# Fitting an antibody to a mixed hydrophobic and charged surface on YoeB

This site on the putative bacterial mRNA interferase YoeB poses two chemical problems at once. Its helices present leucine, isoleucine and tryptophan among lysines and a histidine, while acidic side chains lie nearby. An antibody has to cover the hydrophobic surface without stranding the polar groups away from water or a partner.

The target sequence is: MEIVFLPKANDDLDFWKKSGNSIVQKKIHSLLLAISDSPFEGIGKPEPLKYNLTGKWSRRINSEHRIIYAVSEIEQIIKIYSLRGHYN

The starting antibody Fv is: VH: EVQLVESGGGLVKPGGSLRLSCAASGFTLSKYDMHWVRQTPEKRLEWVATISKLFDLIYFPDSVKGRFTISRDNAKNSLYLQMNSLRAEDTAVYYCAREAYSRVGGSYQYLEVWGQGTTVTVSS VL: DIVMTQTPLSLSVTPGQPASISCKSSQRLKPSMGNYNLNWYLQKPGQSPQLLIYYASSRASGVPDRFSGSGSGTDFTLKISRVEAEDVGVYYCMQSQNLPWTFGGGTKVEIK

Here is the predicted structure of the unmutated complex.
């Protein structure tokens, strides 16, 4: 399924690239591949989000950071909203 | 029109170094995961390096890790393989190869474009 | 590492006859969205390898339909329904499921 990065997500990708943190960079890459392959299962504790984030999902990068995304099965795309911070 | 052209091969003594170049034309090199694959004199194919489009992440097999470095110069649309501490078993034809396009990189993991190869011989 | 074993090591084929090449992996390959990360390359004499089949059964652009791939799990097959002179060369399978990516040892196809 094709991934699309929204503006905040592009800023977060630039942040992680400039950080030089290869551990987090490799984790993000593996999570994005896992999301593209099976958006609702796999590594990173995929969880459906609630309340103002209903319709979105998260995957854990580490204790501090998450990937926030939404799936359109009709359009066959996955929108990545954020790759930095913890929504709670 | 899509092409990959390797250069920089040659004869080198064990412990020596070589830098291989791969010039890309007909596409933007930085939009793809790029790889080096070598073919030994016994005609075995071995994957030896990857640089991903996402974050320029770098991967090597244990056989070359710590001795080889991969990089790219987007302004020159070129890929490089720096090979240090060369051993006889590094003797091979070295190909650069382009993975099939994916938005994140690494999703399809098959090598759709190969260069012509450049020969590296490590001998006393 | 996943070891890829090809059989036979060589084939000598009368033109117009079929050929079949086996590729077995030391570990089960798992499909990704229904597609196996198992690929076939052809290296013609004096040339670099070229992509022939990807995802076990999909033909690359420009590859004739006499080439077909199949298989699942650990057992994969490349078939040429009618071998032609331009099909001469060495055929390699490759798994791209796990790093390190690994190739089979190759199968040389010659015309008898």
């Amino acid at each position: 399924m094709e991934i699309v990065f929204l503006p905040k997500a592009n800023d977060d990708l630039d942040f992680w690239k400039k950080s030089g943190n290869s551990i987090v960079q490799k984790k993000i890459h593996s999570l994005l591949l896992a999301i593209s392959d099976s958006p609702f299962e796999g590594i990173g504790k995929p969880e459906p989000l609630k309340y103002n984030l209903t319709g979105k999902w998260s995957r854990r990068i580490n204790s501090e950071h998450r990937i926030i995304y939404a799936v359109s099965e009709i359009e066959q795309i996955i929108k990545i909203y954020s790759l930095r911070g913890h929504y709670n | 029109e899509v092409q990959l052209v390797e250069s920089g091969g040659g004869l080198v003594k064990p412990g020596g170094s070589l830098r291989l170049s791969c010039a890309a034309s007909g596409f933007t090199l930085s939009k793809y995961d790029m790889h080096w694959v070598r073919q030994t004199p016994e005609k075995r194919l071995e994957w030896v390096a990857t640089i991903s489009k996402l974050f320029d992440l770098i991967y090597f097999p244990d056989s070359v890790k710590g001795r080889f470095t991969i990089s790219r110069d987007n302004a020159k649309n070129s890929l490089y393989l720096q090979m240090n501490s060369l051993r006889a078993e590094d003797t091979a034809v070295y190909y650069c190869a382009r993975e099939a396009y994916s938005r994140v990189g690494g999703s399809y993991q098959y090598l759709e474009v190969w260069g012509q190869g450049t020969t590296v011989t490590v001998s006393s | 590492d996943i070891v890829m074993t090809q059989t036979p090591l060589s084939l000598s084929v009368t033109p117009g006859q079929p050929a079949s090449i086996s590729c077995k992996s030391s570990q089960r390959l798992k499909p990704s969205m229904g597609n196996y990360n198992l690929n076939w390359y052809l290296q013609k004499p004096g040339q670099s390898p070229q992509l022939l089949i990807y995802y076990a059964s999909s033909r690359a652009s420009g590859v004739p339909d006499r080439f077909s791939g199949s298989g699942s799990g650990t057992d994969f097959t490349l078939k040429i329904s009618r071998v032609e002179a331009e099909d001469v060369g060495v055929y390699y399978c490759m798994q791209s499921q796990n790093l390190p990516w690994t190739f089979g040892g190759g199968t040389k196809v010659e015309i008898k």

All structures and binding outcomes here come from computation, with nothing measured at the bench. Numbering is sequential along each chain. Binder residues are marked heavy-chain or light-chain, and each trial mutates the incumbent, the best design so far.

At the start, heavy-chain L54, F55 and L57 in CDR-H2 cover the helical face. In CDR-H3, heavy-chain V104 contacts target I3, F5 and L32, and heavy-chain R103 pairs with target E2. CDR-L1 meets target D37.

## Trial 1

Heavy-chain L57H in CDR-H2, with light-chain S32T in CDR-L1, is predicted to weaken binding greatly. In the incumbent, the leucine lies against target Q25, K26 and H29, and the serine hydrogen-bonds to target D37. The variant has no reliable placement, so either the more polar histidine or the branched threonine could be responsible.

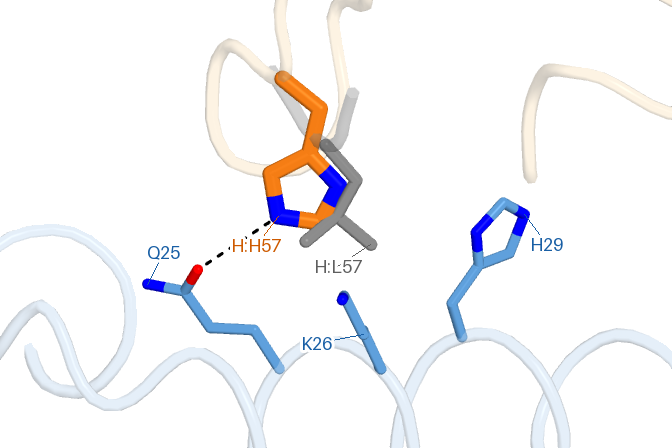
Heavy-chain L57H beside target Q25, K26 and H29, with the old side chain gray, the new one orange and target residues blue. Only one of the repeated predictions is pictured each time, with dashes for its possible hydrogen bonds; the discussion ignores those that don't recur across predictions.

## Trial 2

The variant with heavy-chain S102Y and light-chain M33F is modelled to engage the target far less strongly than the incumbent. The serine has no steady partner, while the methionine rests on target M1 and D37. Two new rings may crowd the interface, but the complex is too uncertain to tell.

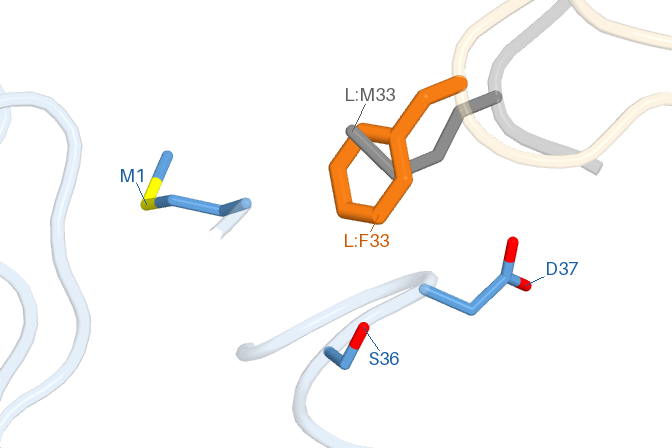
Light-chain M33F with target M1, S36 and D37.

## Trial 3

After heavy-chain L54F and light-chain M33F, the antibody is expected to bind about as before, and the incumbent stays. Heavy-chain F54 reaches beyond target H29 to L13, I28 and L32, while light-chain F33 settles on target S36, D37 and P39.

However, heavy-chain F55 loses target I28 and heavy-chain V104 loses target L32, though it gains a backbone hydrogen bond to H29. The heavy-chain ring seems largely to take over surface that its neighbours already cover.

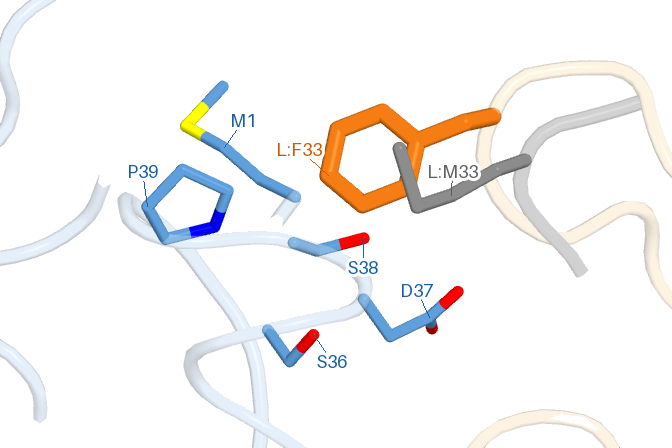
Light-chain M33F among target M1, S36, D37 and P39.

## Trial 4

Heavy-chain L54Y and I58P in CDR-H2, with light-chain M33F, sharply weaken predicted binding. The incumbent's leucine touches target H29 and its isoleucine only grazes target K26. The variant cannot be placed with confidence. Since the light-chain mutation is tolerated in trial 3, suspicion falls on the heavy-chain pair.

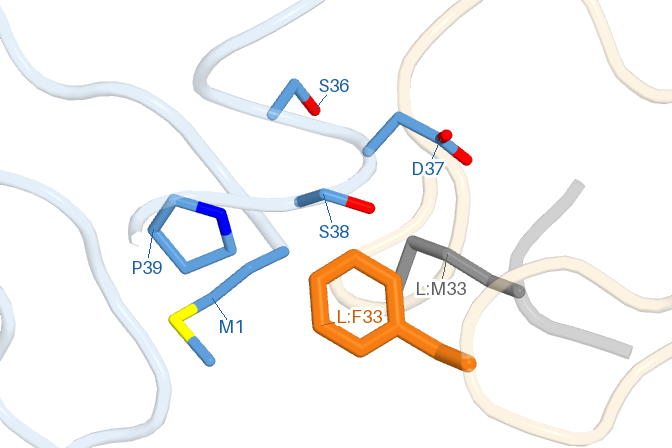
Light-chain M33F near target M1 and S36 through P39.

## Trial 5

The variant with heavy-chain F55T and light-chain S32K is computed to engage the target far more weakly than the incumbent. The phenylalanine spans target L13, W16, K17, Q25 and I28, a patch that threonine is probably too small to cover. The lysine also replaces a hydrogen-bond partner of target D37, and no dependable structure emerges to separate the effects.

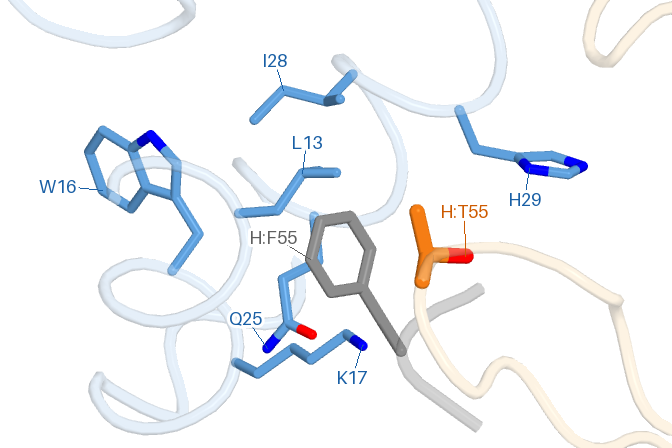
Heavy-chain F55T facing target L13, W16, K17, Q25 and I28.

## Trial 6

After heavy-chain Q109R and light-chain S32A, the antibody is predicted to bind much more tightly, and it becomes the incumbent. Where the glutamine has no lasting contact, the arginine forms a salt bridge with target D37. The alanine gives up serine's hydrogen bond and simply sits against that aspartate. Charge pairing plausibly drives the gain, although neither mutation is tested alone.

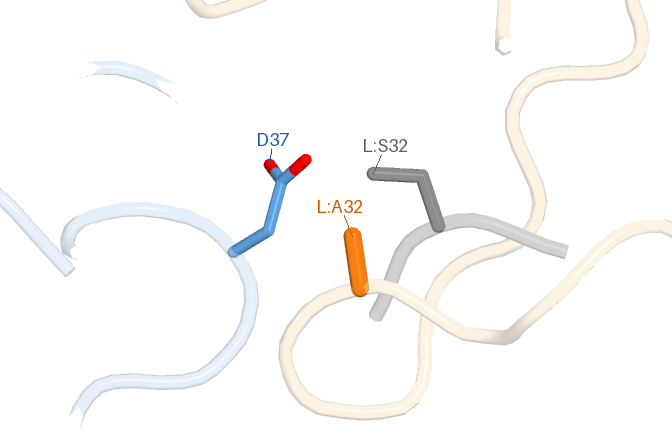
Light-chain S32A next to target D37.

## Trial 7

Heavy-chain Y59K in CDR-H2 and S107Y in CDR-H3 weaken modelled binding. The incumbent's tyrosine lies against target K26 and H29 and hydrogen-bonds to the histidine, whereas lysine holds neither. The new tyrosine leans on target S36, and heavy-chain R103 gains a backbone hydrogen bond to target E2, but these apparently do not compensate.

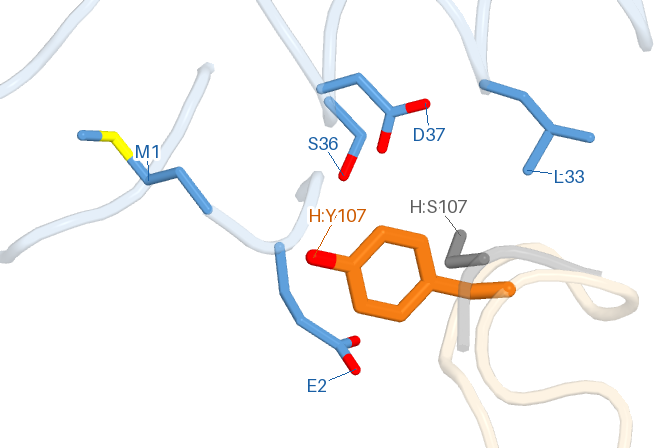
Heavy-chain S107Y with target M1, E2, L33, S36 and D37.

## Trial 8

The heavy-chain L54F and F55N variant is predicted to engage the target far less strongly than the incumbent. Its position on the target is unresolved. Phenylalanine at heavy-chain 54 is tolerated in trial 3, so the likelier cause is the small, polar asparagine facing target L13, W16 and I28. A ring next door appears to be no substitute.

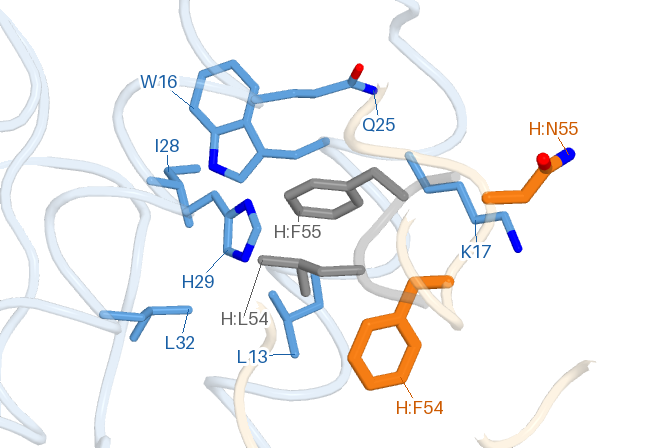
Heavy-chain F55N and L54F, superimposed on the incumbent's pose, with target L13, W16, I28, H29 and L32.

## Trial 9

After heavy-chain Y59A and R103K, the antibody is expected to bind much more loosely. Alanine loses the tyrosine's contacts with target K26 and H29. Lysine still touches target E2 but forms no salt bridge, despite keeping the charge. The disturbance extends along CDR-H3, where heavy-chain V104 leaves target L32 and heavy-chain G105 loses its backbone hydrogen bond to target H29.

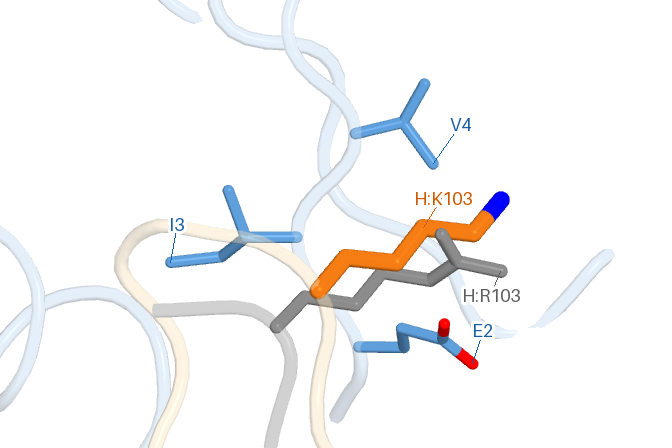
Heavy-chain R103K alongside target E2, I3 and V4.

## Trial 10

In CDR-H3, heavy-chain G105S, S107G and R109P greatly weaken computed binding. Proline removes the arginine that pairs with target D37, and serine replaces the glycine whose backbone bonds to target H29. All three mutations alter backbone freedom and may reshape the loop, though there is no trustworthy structure to confirm this.

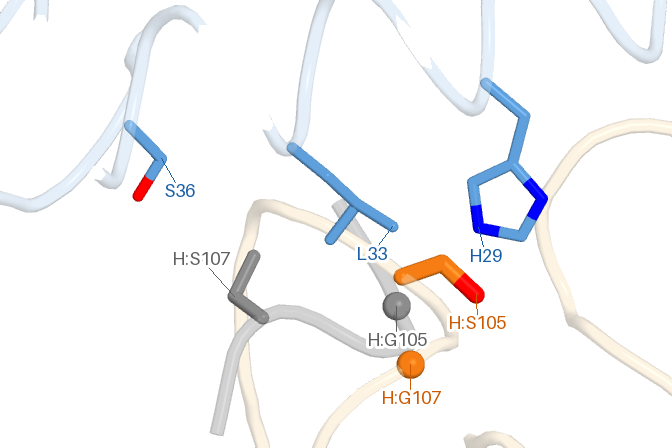
Heavy-chain G105S and S107G near target H29, L33 and S36.

## Trial 11

The variant with heavy-chain L54I and light-chain M33F is modelled to engage the target about as strongly as the incumbent, and is not kept. Isoleucine preserves the contact with target H29. Phenylalanine retains target M1, D37 and P39 and adds S36, but loses a hydrogen bond between its backbone and that of D37. Heavy-chain R103 picks up target V4 and a backbone hydrogen bond to E2. The exchanges seem to balance.

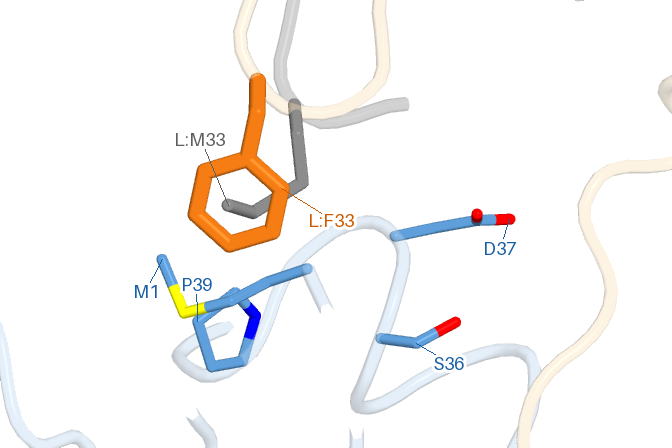
Light-chain M33F against target M1, S36, D37 and P39.

## Trial 12

After heavy-chain R103E and G105W and light-chain M33S, predicted binding is far looser. No binding geometry is well supported, but each mutation carries a chemical risk. Glutamate should repel target E2, tryptophan adds bulk where the backbone approaches target H29, and serine offers little surface to target M1 and P39.

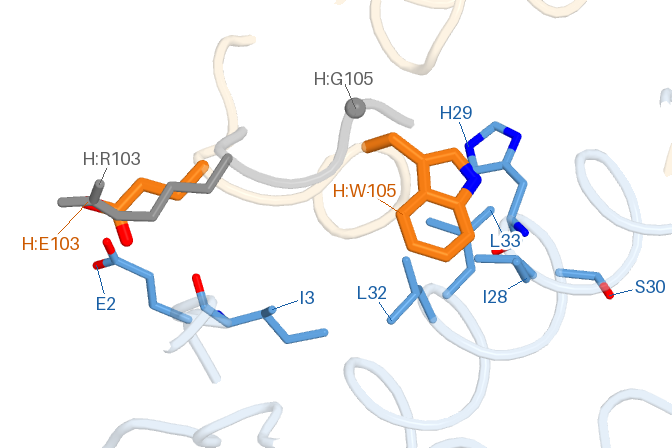
Heavy-chain G105W and R103E, overlaid on the incumbent's pose, with target E2, I3, H29, L32 and L33.

## Trial 13

Heavy-chain I58V in CDR-H2 and E99Q in CDR-H3 strengthen predicted binding, and both carry forward. The contacts do not readily explain this. Valine only brushes target K26, losing a backbone hydrogen bond, and neither glutamate nor glutamine steadily touches the target.

Heavy-chain R103 gains target V4 but loses its salt bridge, heavy-chain Y108 settles against target E2, and heavy-chain G105 loses its bond to target H29. Removing a negative charge might help on a site bearing two acids.

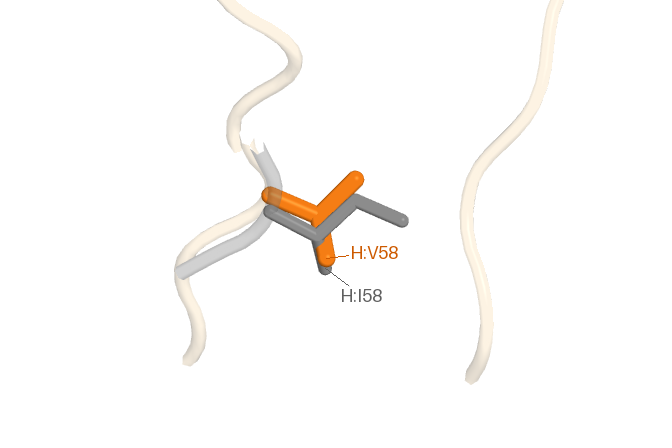
Heavy-chain I58V, with no target residue near enough to draw.

## Trial 14

The heavy-chain V58P, S102A and Y108G variant is expected to engage the target about as strongly as the incumbent, which stays. Proline grazes target K26 just as valine does. Alanine drops a marginal contact with target E2, and glycine gives up the tyrosine's packing and hydrogen bond there, suggesting that these contacts contribute little.

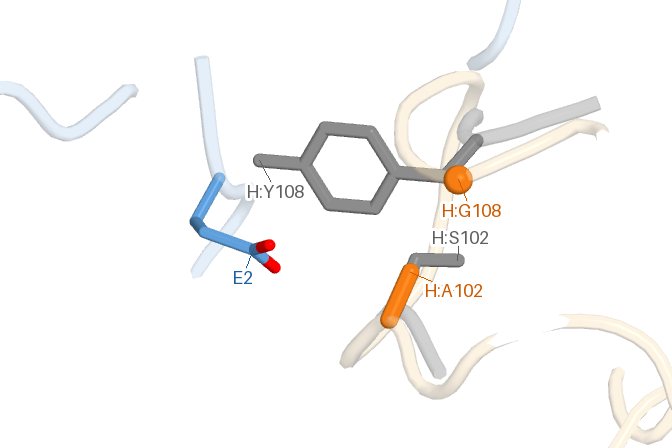
Heavy-chain Y108G and S102A beside target E2.

## Trial 15

After heavy-chain L57I and Y101I, the antibody is computed to bind much more loosely. Locally, little changes: heavy-chain I57 still meets target Q25, K26 and H29, and heavy-chain I101 loses only a glancing contact with target E2. But heavy-chain V104 trades target F5 and L32 for E2, and heavy-chain R103 leaves target V4. Either mutation may be pulling CDR-H3 off its hydrophobic seat.

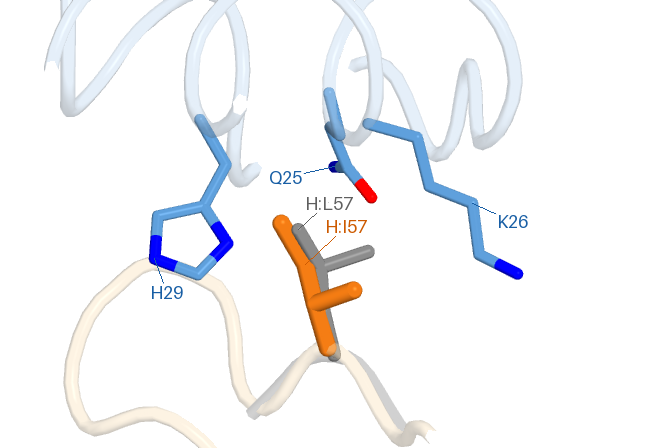
Heavy-chain L57I with target Q25, K26 and H29.

## Trial 16

Heavy-chain V58P and Y108Q, with light-chain N37Y in CDR-L1, strengthen modelled binding and give a new incumbent. The asparagine has no steady partner, but the longer tyrosine both lies against target D37 and hydrogen-bonds to it. Proline still skims target K26, and glutamine relinquishes target E2. Similar heavy-chain changes make little net difference in trial 14, so the new tyrosine is the likeliest contributor, though it is not isolated.

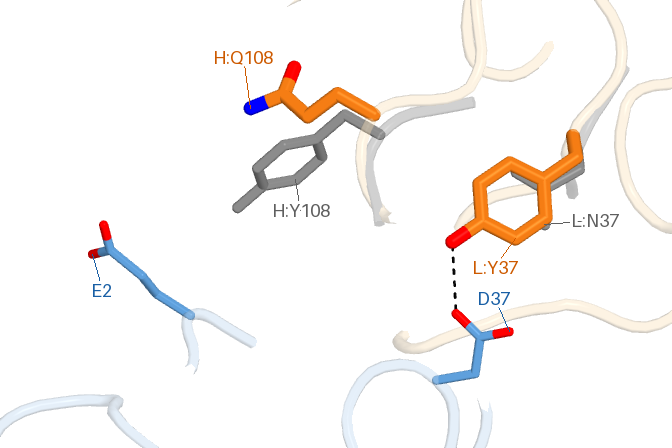
Heavy-chain Y108Q and light-chain N37Y with target E2 and D37.

## Trial 17

The variant with heavy-chain L54Y and light-chain A32K is predicted to engage the target far less strongly than the incumbent. Lysine touches target D37 without forming a salt bridge. Tyrosine keeps target H29 and reaches F5, while heavy-chain V104 loses target F5 and L32 and heavy-chain Y59 loses target K26. The new ring may displace its neighbours, although the lysine could share the blame.

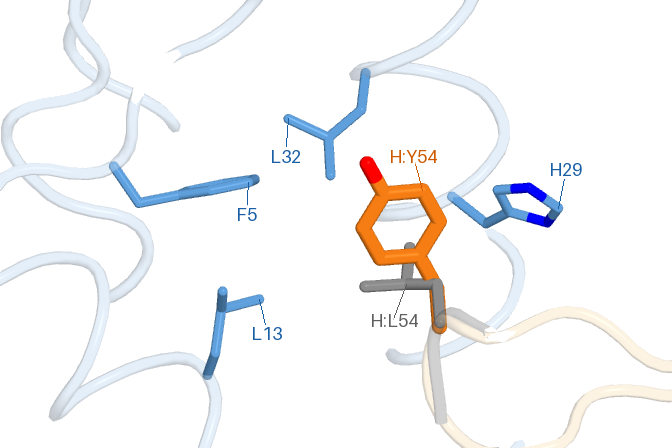
Heavy-chain L54Y among target F5, L13, H29 and L32.

## The resulting design and what the site asks for

The best design is that of trial 16, with predicted binding far stronger than at the start. It carries heavy-chain I58P (by way of valine), E99Q, Y108Q and Q109R, plus light-chain S32A and N37Y.

Its sequence is: VH: EVQLVESGGGLVKPGGSLRLSCAASGFTLSKYDMHWVRQTPEKRLEWVATISKLFDLPYFPDSVKGRFTISRDNAKNSLYLQMNSLRAEDTAVYYCARQAYSRVGGSQRYLEVWGQGTTVTVSS VL: DIVMTQTPLSLSVTPGQPASISCKSSQRLKPAMGNYYLNWYLQKPGQSPQLLIYYASSRASGVPDRFSGSGSGTDFTLKISRVEAEDVGVYYCMQSQNLPWTFGGGTKVEIK

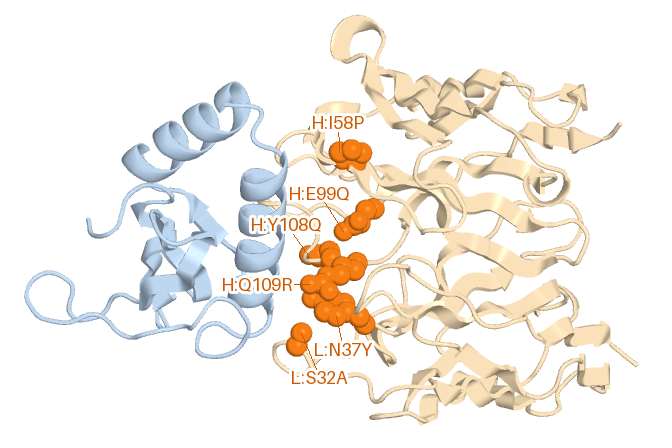
The whole final complex, with the target pale blue, the binder pale orange and side chains that differ from the start as orange spheres.

On the helical face, the predictions favor an aromatic ring at heavy-chain 55 over target L13, W16 and I28, with heavy-chain L57 and Y59 around target K26 and H29. Heavy-chain V104 belongs against target I3, F5 and L32, and several large predicted losses coincide with its displacement.

At the acids, they favor arginines: heavy-chain R103 pairs with target E2 again in the final model, and heavy-chain R109 with target D37. A small light-chain A32 and the hydrogen-bonding light-chain Y37 complete that aspartate's surroundings. Heavy-chain 54 and light-chain 33 accept some hydrophobic exchanges, and heavy-chain 58 and 108 are more permissive.

Because the mutations come in groups, the warnings are inferences. The predictions argue against small polar residues at heavy-chain 55, tyrosine at heavy-chain 54, lysine at light-chain 32, and replacing heavy-chain L57, Y59, R103 or G105. They favor adding partners for target D37 while leaving the hydrophobic packing intact.